Mutational analysis of a nanobody designed against an Alicyclobacillaceae post-transcriptional regulator

Target sequence: MNGSDDKVTIGSSDDTNEFVESQKTEESSAKSLLSADELSLMIEELCHSKAEEFSFFGYKNITGQEIWECVSSRYKKGMPPLYKIVDDILSLRVNAFMDWALMSVYKR

Starting nanobody sequence: QVQLQESGGGLVQAGGSLRLSCTYSGQTSNINFLGWFRQAPGKERETVATIEVADGGTQYADAVKGRFTISRDNAKDTVYLEMNSLKPEDTAVYYCASITLSPKPGFDTNWGQGTQVTVSS

Modelled complex:
Amino acid sequence: MNGSDDKVTIGSSDDTNEFVESQKTEESSAKSLLSADELSLMIEELCHSKAEEFSFFGYKNITGQEIWECVSSRYKKGMPPLYKIVDDILSLRVNAFMDWALMSVYKR
Amino acid sequence: QVQLQESGGGLVQAGGSLRLSCTYSGQTSNINFLGWFRQAPGKERETVATIEVADGGTQYADAVKGRFTISRDNAKDTVYLEMNSLKPEDTAVYYCASITLSPKPGFDTNWGQGTQVTVSS
Repeated sequence: MNGSDDKVTIGSSDDTNEFVESQKTEESSAKSLLSADELSLMIEELCHSKAEEFSFFGYKNITGQEIWECVSSRYKKGMPPLYKIVDDILSLRVNAFMDWALMSVYKR
Repeated sequence: QVQLQESGGGLVQAGGSLRLSCTYSGQTSNINFLGWFRQAPGKERETVATIEVADGGTQYADAVKGRFTISRDNAKDTVYLEMNSLKPEDTAVYYCASITLSPKPGFDTNWGQGTQVTVSS
């Protein structure tokens, strides 16, 4: 864990509504913005969950890393908003992933 | 990697204004957010303002809302922080940073060298 980046906060409107569900009213009101580390953990968890979804459907040995590589490969010509990245992970279908994986093997 | 270089810092009287600039270069298509951060002596670095590259959405720390404005000139690969109504507590080293797509799930941060802003009372 690299602690030097713990205070980096990425602002994105409206996609972090659960972040403030607590009734705490401390000095963290300015911290409604997620840090880059917190966003990365969220992305990692989403990718892992998607890989488990594919495993449940019988597609074994897919990793969260491969999910991320598949989804992020779409962004080489420009970054979408954060909410779209989240949506792309959640909506990824196994046939699209498998097509991407097959093409990745042939390019390597 | 993204390289970032800040400029525009200096000494200013309370109530004054200052505009910071940050030019960025390199693998700039990977950038999701650009932002300004600051670190006062003895304090941890904190977020001041961010701008989402894709849609221009901005966010500000409560302490600077209404006084600071982040903006971007895409043609010049430059992000700005316009600081108005400056207070002594705004004194800090200001850093520009990019939040970029990481090969691992998530994002990486690339930092500039920092520029000193000192607000005298």

The site on this bacterial post-transcriptional regulator comprised helical stretches around L39–E44 and Q65–S72, the L33–S35 loop, and the Y75–P81 loop leading into L82 and I85. The starting nanobody also touched the target's V8–G11 segment. Residues are numbered sequentially along each chain, without an antibody numbering scheme, and all mutations were in the nanobody. Every structure and change in binding was predicted by computation, and none was confirmed by measurement.

1. The first design changed I to Y at position 99 in CDR3, where isoleucine packed against target I10 and A36. Its affinity was estimated to be higher than that of the starting nanobody, and it became the current lead. The pose shifted, with tyrosine lying against target S35, A36 and L39 and hydrogen bonding to the L34 and A36 backbone. A large ring with a polar tip probably suited this junction of loop and helix.

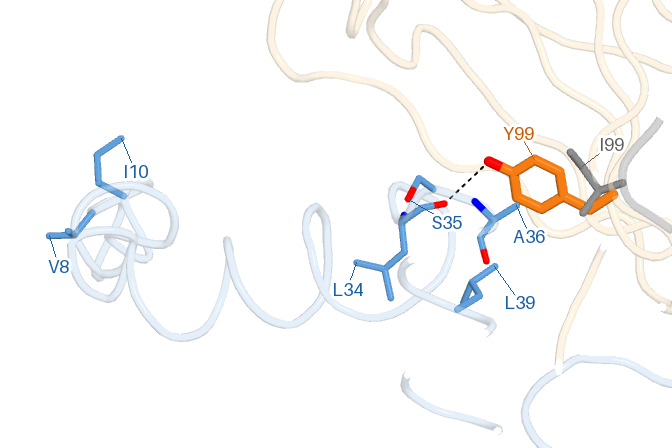
I to Y at position 99 near target I10 and L34–L39, with the old side chain gray, the new one orange and target residues blue. Only one of the repeated predictions is pictured each time, with dashes for its possible hydrogen bonds; the discussion ignores those that don't recur across predictions.

2. In CDR2, D to N at position 55 replaced an aspartate that only grazed target P81. The change was predicted to enhance affinity and was carried into the current lead alongside Y99. Asparagine touched P81 just as lightly, so the contacts did not explain the gain.

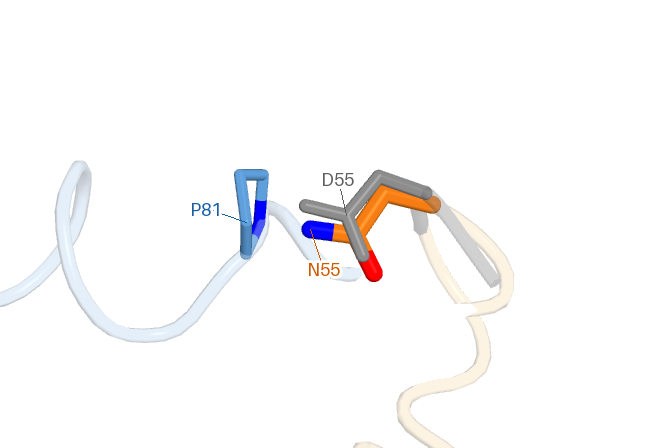
D to N at position 55, beside target P81.

3. The mutation L to A at position 101 shortened a CDR3 leucine that rested on target W68, Y75 and M79. In the predictions it lost heavily to the current lead. No reliable pose emerged, perhaps because a methyl group could not fill this hydrophobic patch.

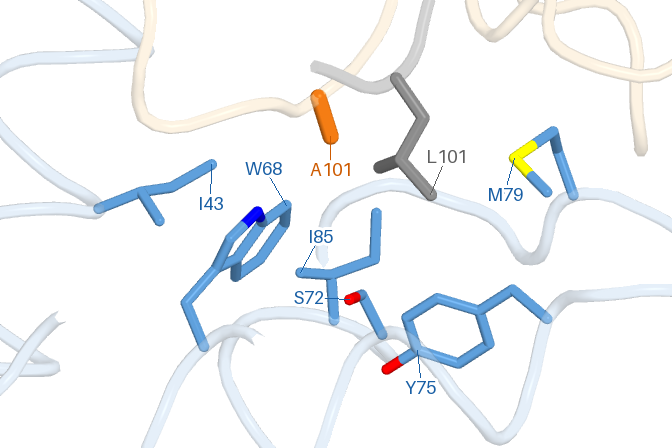
L to A at position 101, overlaid on the earlier pose with target W68, Y75 and M79.

4. With L to Y at position 101, an aromatic ring replaced the same leucine against target W68, Y75 and M79. This was predicted to leave the nanobody a far weaker binder. The complex could not be modelled with confidence. Taken with alanine, the result suggested that the patch needed a nonpolar group of about leucine's size.

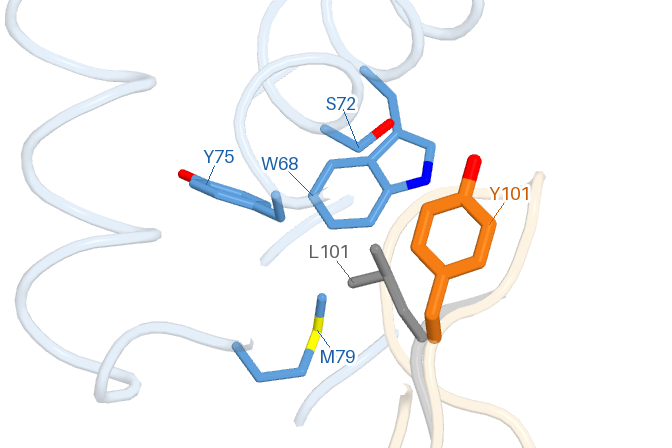
L to Y at position 101, overlaid on the earlier pose with target W68, S72, Y75 and M79.

5. In CDR3, F to L at position 107 altered a residue that packed against target L39, I43 and L82 and hydrogen bonded to S40 through its backbone. Affinity was estimated to be far below that of the current lead. The pose was uncertain. Leucine is also hydrophobic, so the ring's size and flat shape probably mattered.

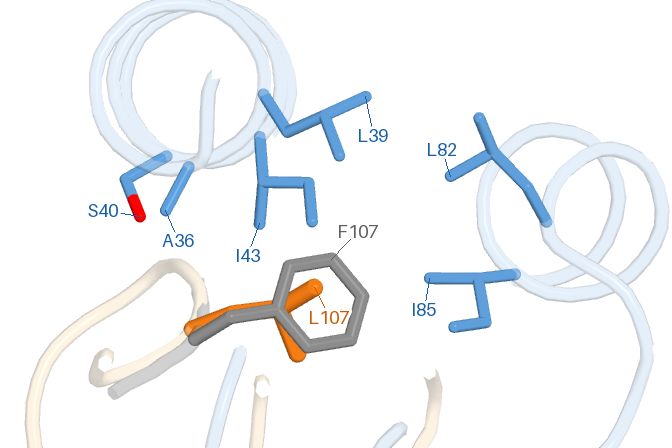
F to L at position 107, among target L39, S40, I43, L82 and I85.

6. The mutation E to F at position 52 replaced a CDR2 glutamate that lay against target P81 and hydrogen bonded to the L82 backbone. It was computed to be strongly affinity-reducing. No dependable pose was found, plausibly because a phenyl ring cannot accept that hydrogen bond.

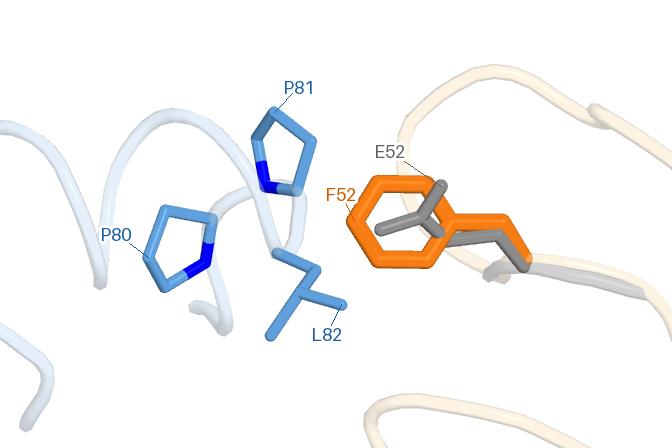
E to F at position 52, overlaid on the earlier pose with target P80, P81 and L82.

7. The next design changed Y to P at position 99, where tyrosine covered target S35, A36 and L39. By prediction, it fell far behind the current lead. Its placement was unresolved. Proline lacks tyrosine's reach and may also have distorted the base of CDR3.

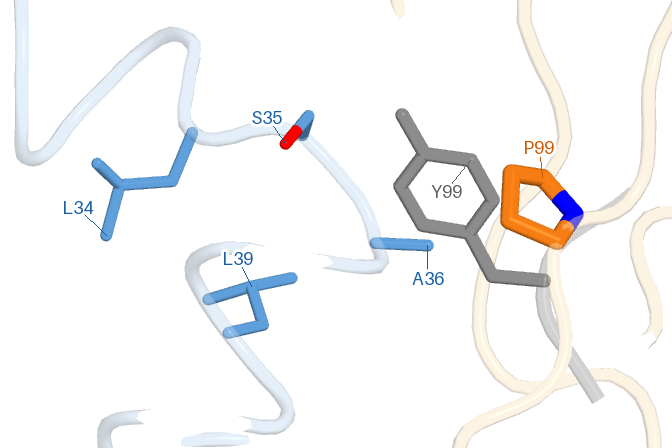
Y to P at position 99, overlaid on the earlier pose with target L34, S35, A36 and L39.

8. In CDR1, F to G at position 33 removed a ring that contacted target L82 in the current lead. The resulting nanobody was expected to bind far more weakly. No convincing complex formed, possibly because glycine both vacated a hydrophobic contact and loosened the loop.

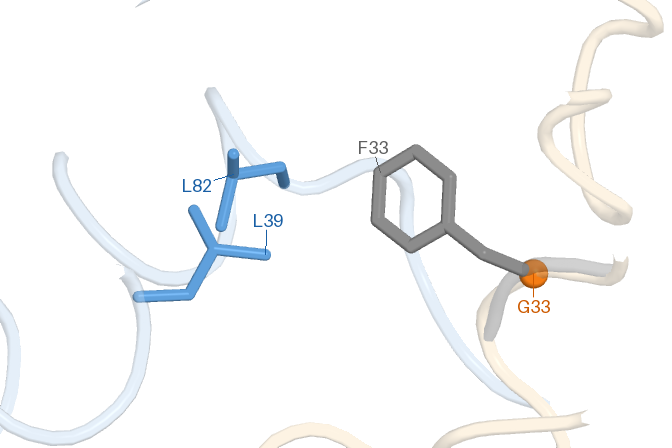
F to G at position 33, overlaid on the earlier pose with target L39 and L82.

9. With E to T at position 52, a short polar residue replaced the glutamate that met target P81 and the L82 backbone. Estimated affinity was much lower than that of the current lead. The pose was unreliable. Threonine can form hydrogen bonds but was probably too short to reach L82.

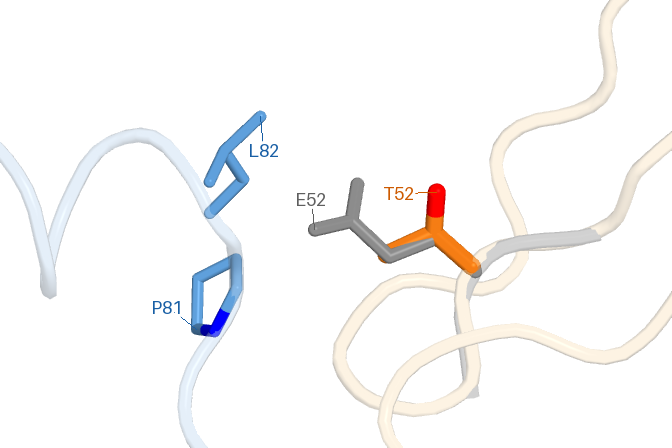
E to T at position 52, overlaid on the earlier pose with target P81 and L82.

10. In CDR3, G to H at position 106 added a side chain where glycine brushed target S40, I43 and W68. The change was predicted to reduce affinity sharply. Histidine packed against target S40 and E44 in a shifted pose. Nanobody S29 and P103 gained backbone hydrogen bonds to target M79 and W68, respectively, but Y99 lost target S35 and L39, and N32 lost its bond to target P80. The added bulk seemed to displace the nanobody.

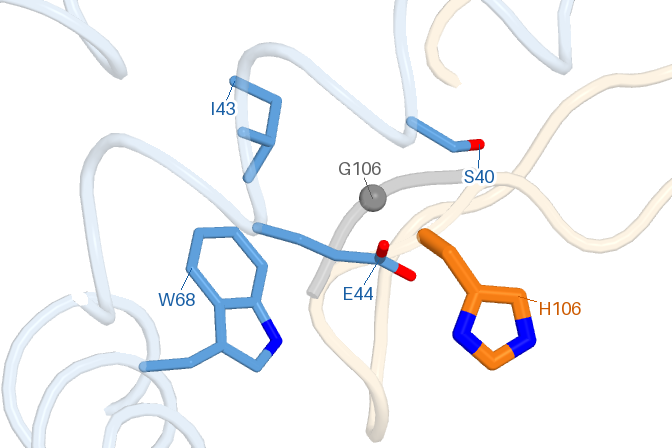
G to H at position 106, near target S40, I43, E44 and W68.

11. The mutation Y to I at position 99 restored the original residue, with N55 retained, in place of the tyrosine on target S35, A36 and L39. It was a heavy loser in predicted binding. The pose moved, and isoleucine met target V8 and I10. Nanobody L101, P105 and F107 gained target S72, Q65 and I85, respectively, while F107 lost I43 and N32 lost its bond to target P80. Like proline, isoleucine apparently could not replace tyrosine's anchoring near A36.

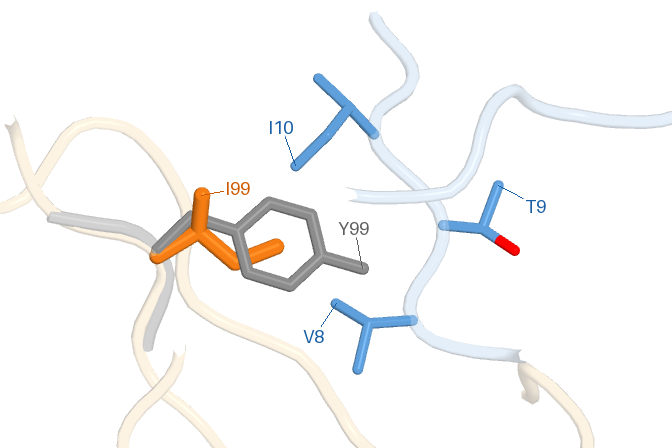
Y to I at position 99, with the previous nanobody overlaid on the new pose beside target V8, T9 and I10.

12. In CDR3, S to W at position 102 enlarged a residue whose backbone hydrogen bonded to target W68. This left a far weaker binder in the predictions. No pose could be assigned with confidence. Tryptophan keeps the same backbone groups, so its bulk may have crowded the loop against the helix.

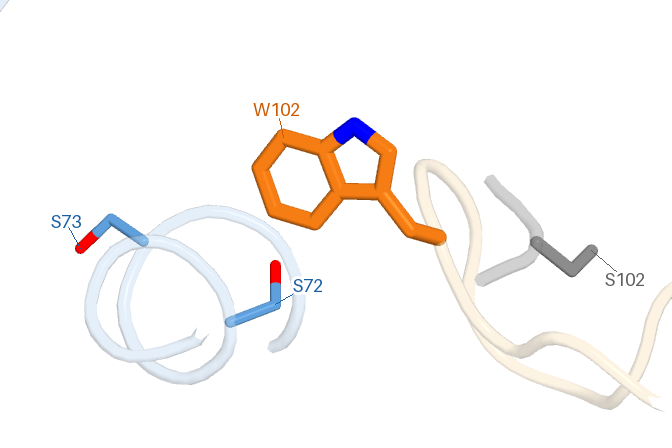
S to W at position 102, near target S72 and S73.

13. The mutation P to N at position 105 replaced a CDR3 proline nestled against target I43, E44 and W68. Affinity was estimated to drop far below that of the current lead. The binding mode was uncertain. Asparagine probably sacrificed both nonpolar packing and the rigidity of the turn.

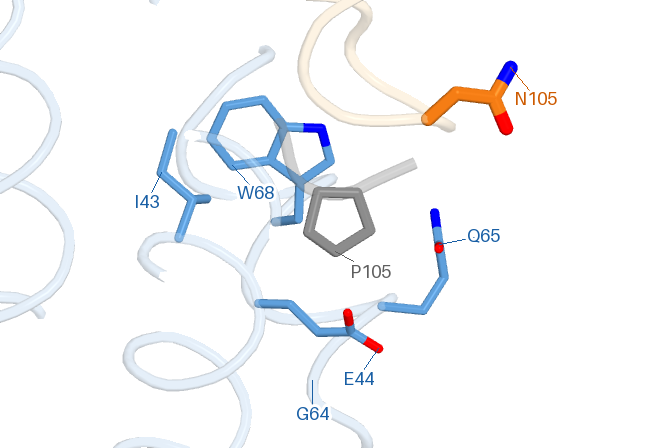
P to N at position 105, overlaid on the earlier pose with target I43, E44, Q65 and W68.

14. With E to S at position 52, a small hydroxyl side chain replaced the glutamate contacting target P81 and the L82 backbone. The computed effect was a large reduction in affinity. No trustworthy pose was obtained. Together, the substitutions here suggested that both length and a hydrogen bond acceptor were needed.

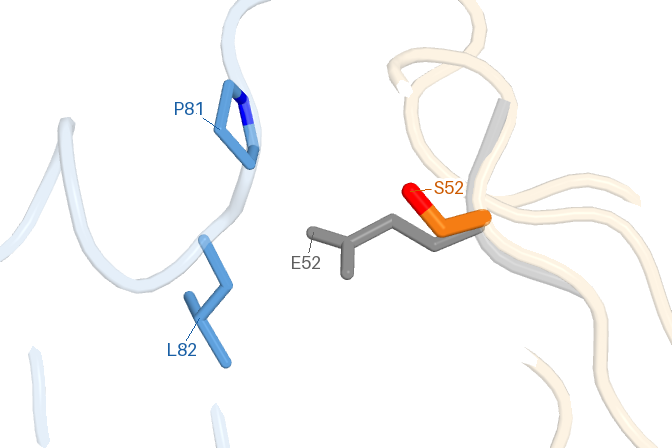
E to S at position 52, overlaid on the earlier pose with target P81 and L82.

15. In CDR3, K to R at position 104 kept the positive charge of a residue whose backbone hydrogen bonded to target W68. The design lost by a wide margin in predicted binding. It gave no reliable pose, and the backbone contact did not explain why so conservative a change mattered.

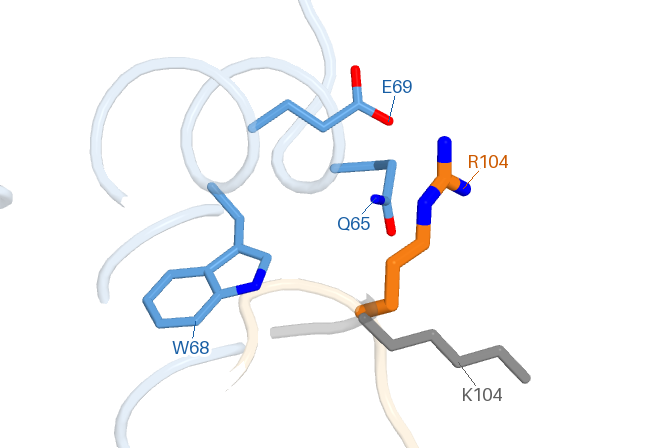
K to R at position 104, overlaid on the earlier pose with target Q65, W68 and E69.

16. The mutation A to G at position 54 removed a CDR2 methyl group resting on target P80 and P81. The nanobody was predicted to become a much weaker binder. Glycine made no persistent target contact, although nanobody F33 gained one with target L39. The methyl group probably provided a close fit against the proline rings.

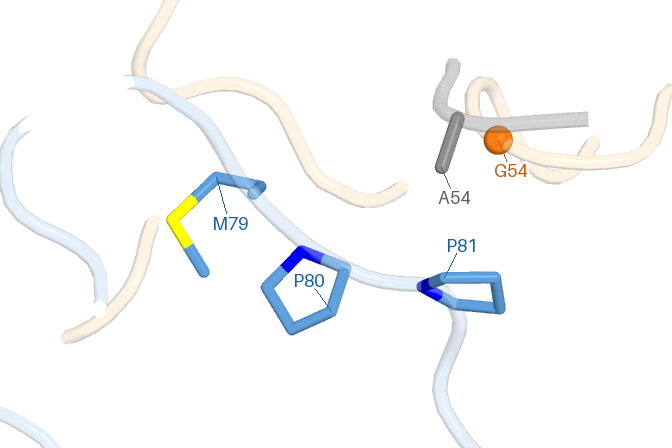
A to G at position 54, beside target M79, P80 and P81.

17. With G to Y at position 106, a large ring replaced the glycine lightly touching target S40, I43 and W68. Its estimated affinity was far lower than that of the current lead. No pose was well supported. As with histidine, there appeared to be too little room for a ring.

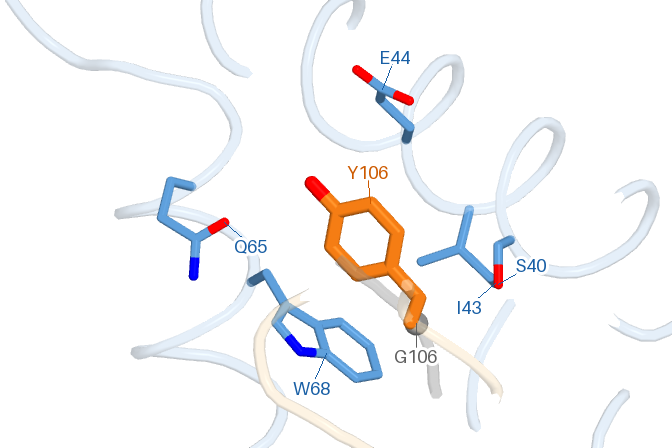
G to Y at position 106, near target S40, I43, E44, Q65 and W68.

18. In CDR1, N to A at position 32 trimmed an asparagine that packed against target M79 and hydrogen bonded to the P80 backbone. The change was predicted to enhance affinity greatly, and the design became the current lead. Alanine kept the M79 contact without the hydrogen bond, while nanobody P105 gained target Q65 and F107 gained target I85. A small nonpolar group may have suited methionine better and let CDR3 settle more closely.

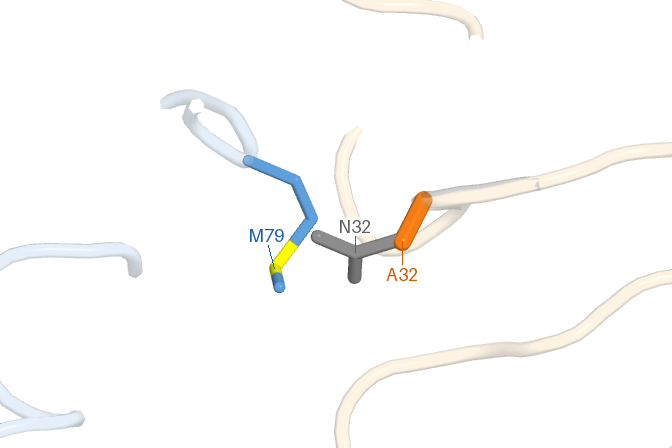
N to A at position 32, with the previous nanobody overlaid on the new pose beside target M79.

The best design overall combined A32, N55 and Y99. It had a confidently modelled interface and was predicted to bind far better than the starting nanobody.

Final nanobody sequence: QVQLQESGGGLVQAGGSLRLSCTYSGQTSNIAFLGWFRQAPGKERETVATIEVANGGTQYADAVKGRFTISRDNAKDTVYLEMNSLKPEDTAVYYCASYTLSPKPGFDTNWGQGTQVTVSS

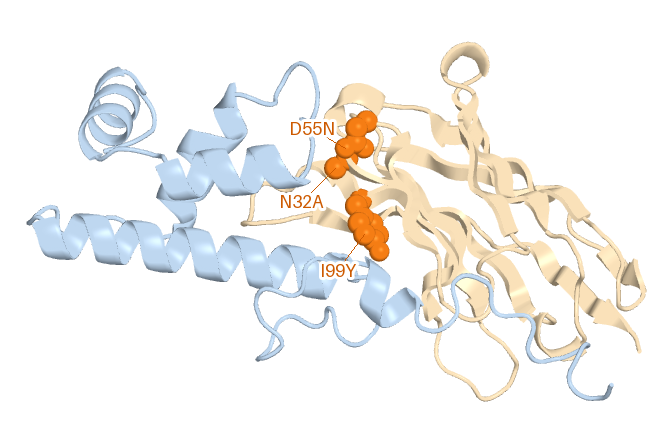
The final complex, with the target pale blue, the nanobody pale orange and side chains that differ from the start as orange spheres.

The predictions favored an interface carried mainly by CDR3. They called for tyrosine at position 99 against target S35, A36 and L39, leucine at 101 against W68, Y75 and M79, proline at 105 against I43 and W68, and phenylalanine at 107 against L39, I43, L82 and I85. Serine at 102, lysine at 104 and glycine at 106 were preferred in the loop whose backbone bonded to target S40, Q65 and W68.

In CDR1 and CDR2, the predictions favored alanines at 32 and 54 against target M79–P81, phenylalanine at 33 against L39 and L82, and a glutamate at 52 long enough to reach the L82 backbone. Asparagine was preferred to aspartate at 55, for no evident structural reason. The changes to avoid were shrinking the hydrophobic anchors, placing rings at 101, 102 or 106, and replacing E52 with a short or nonpolar side chain. Even F to L at position 107 and K to R at position 104 carried large predicted costs, so chemical similarity alone was a poor guide at this site.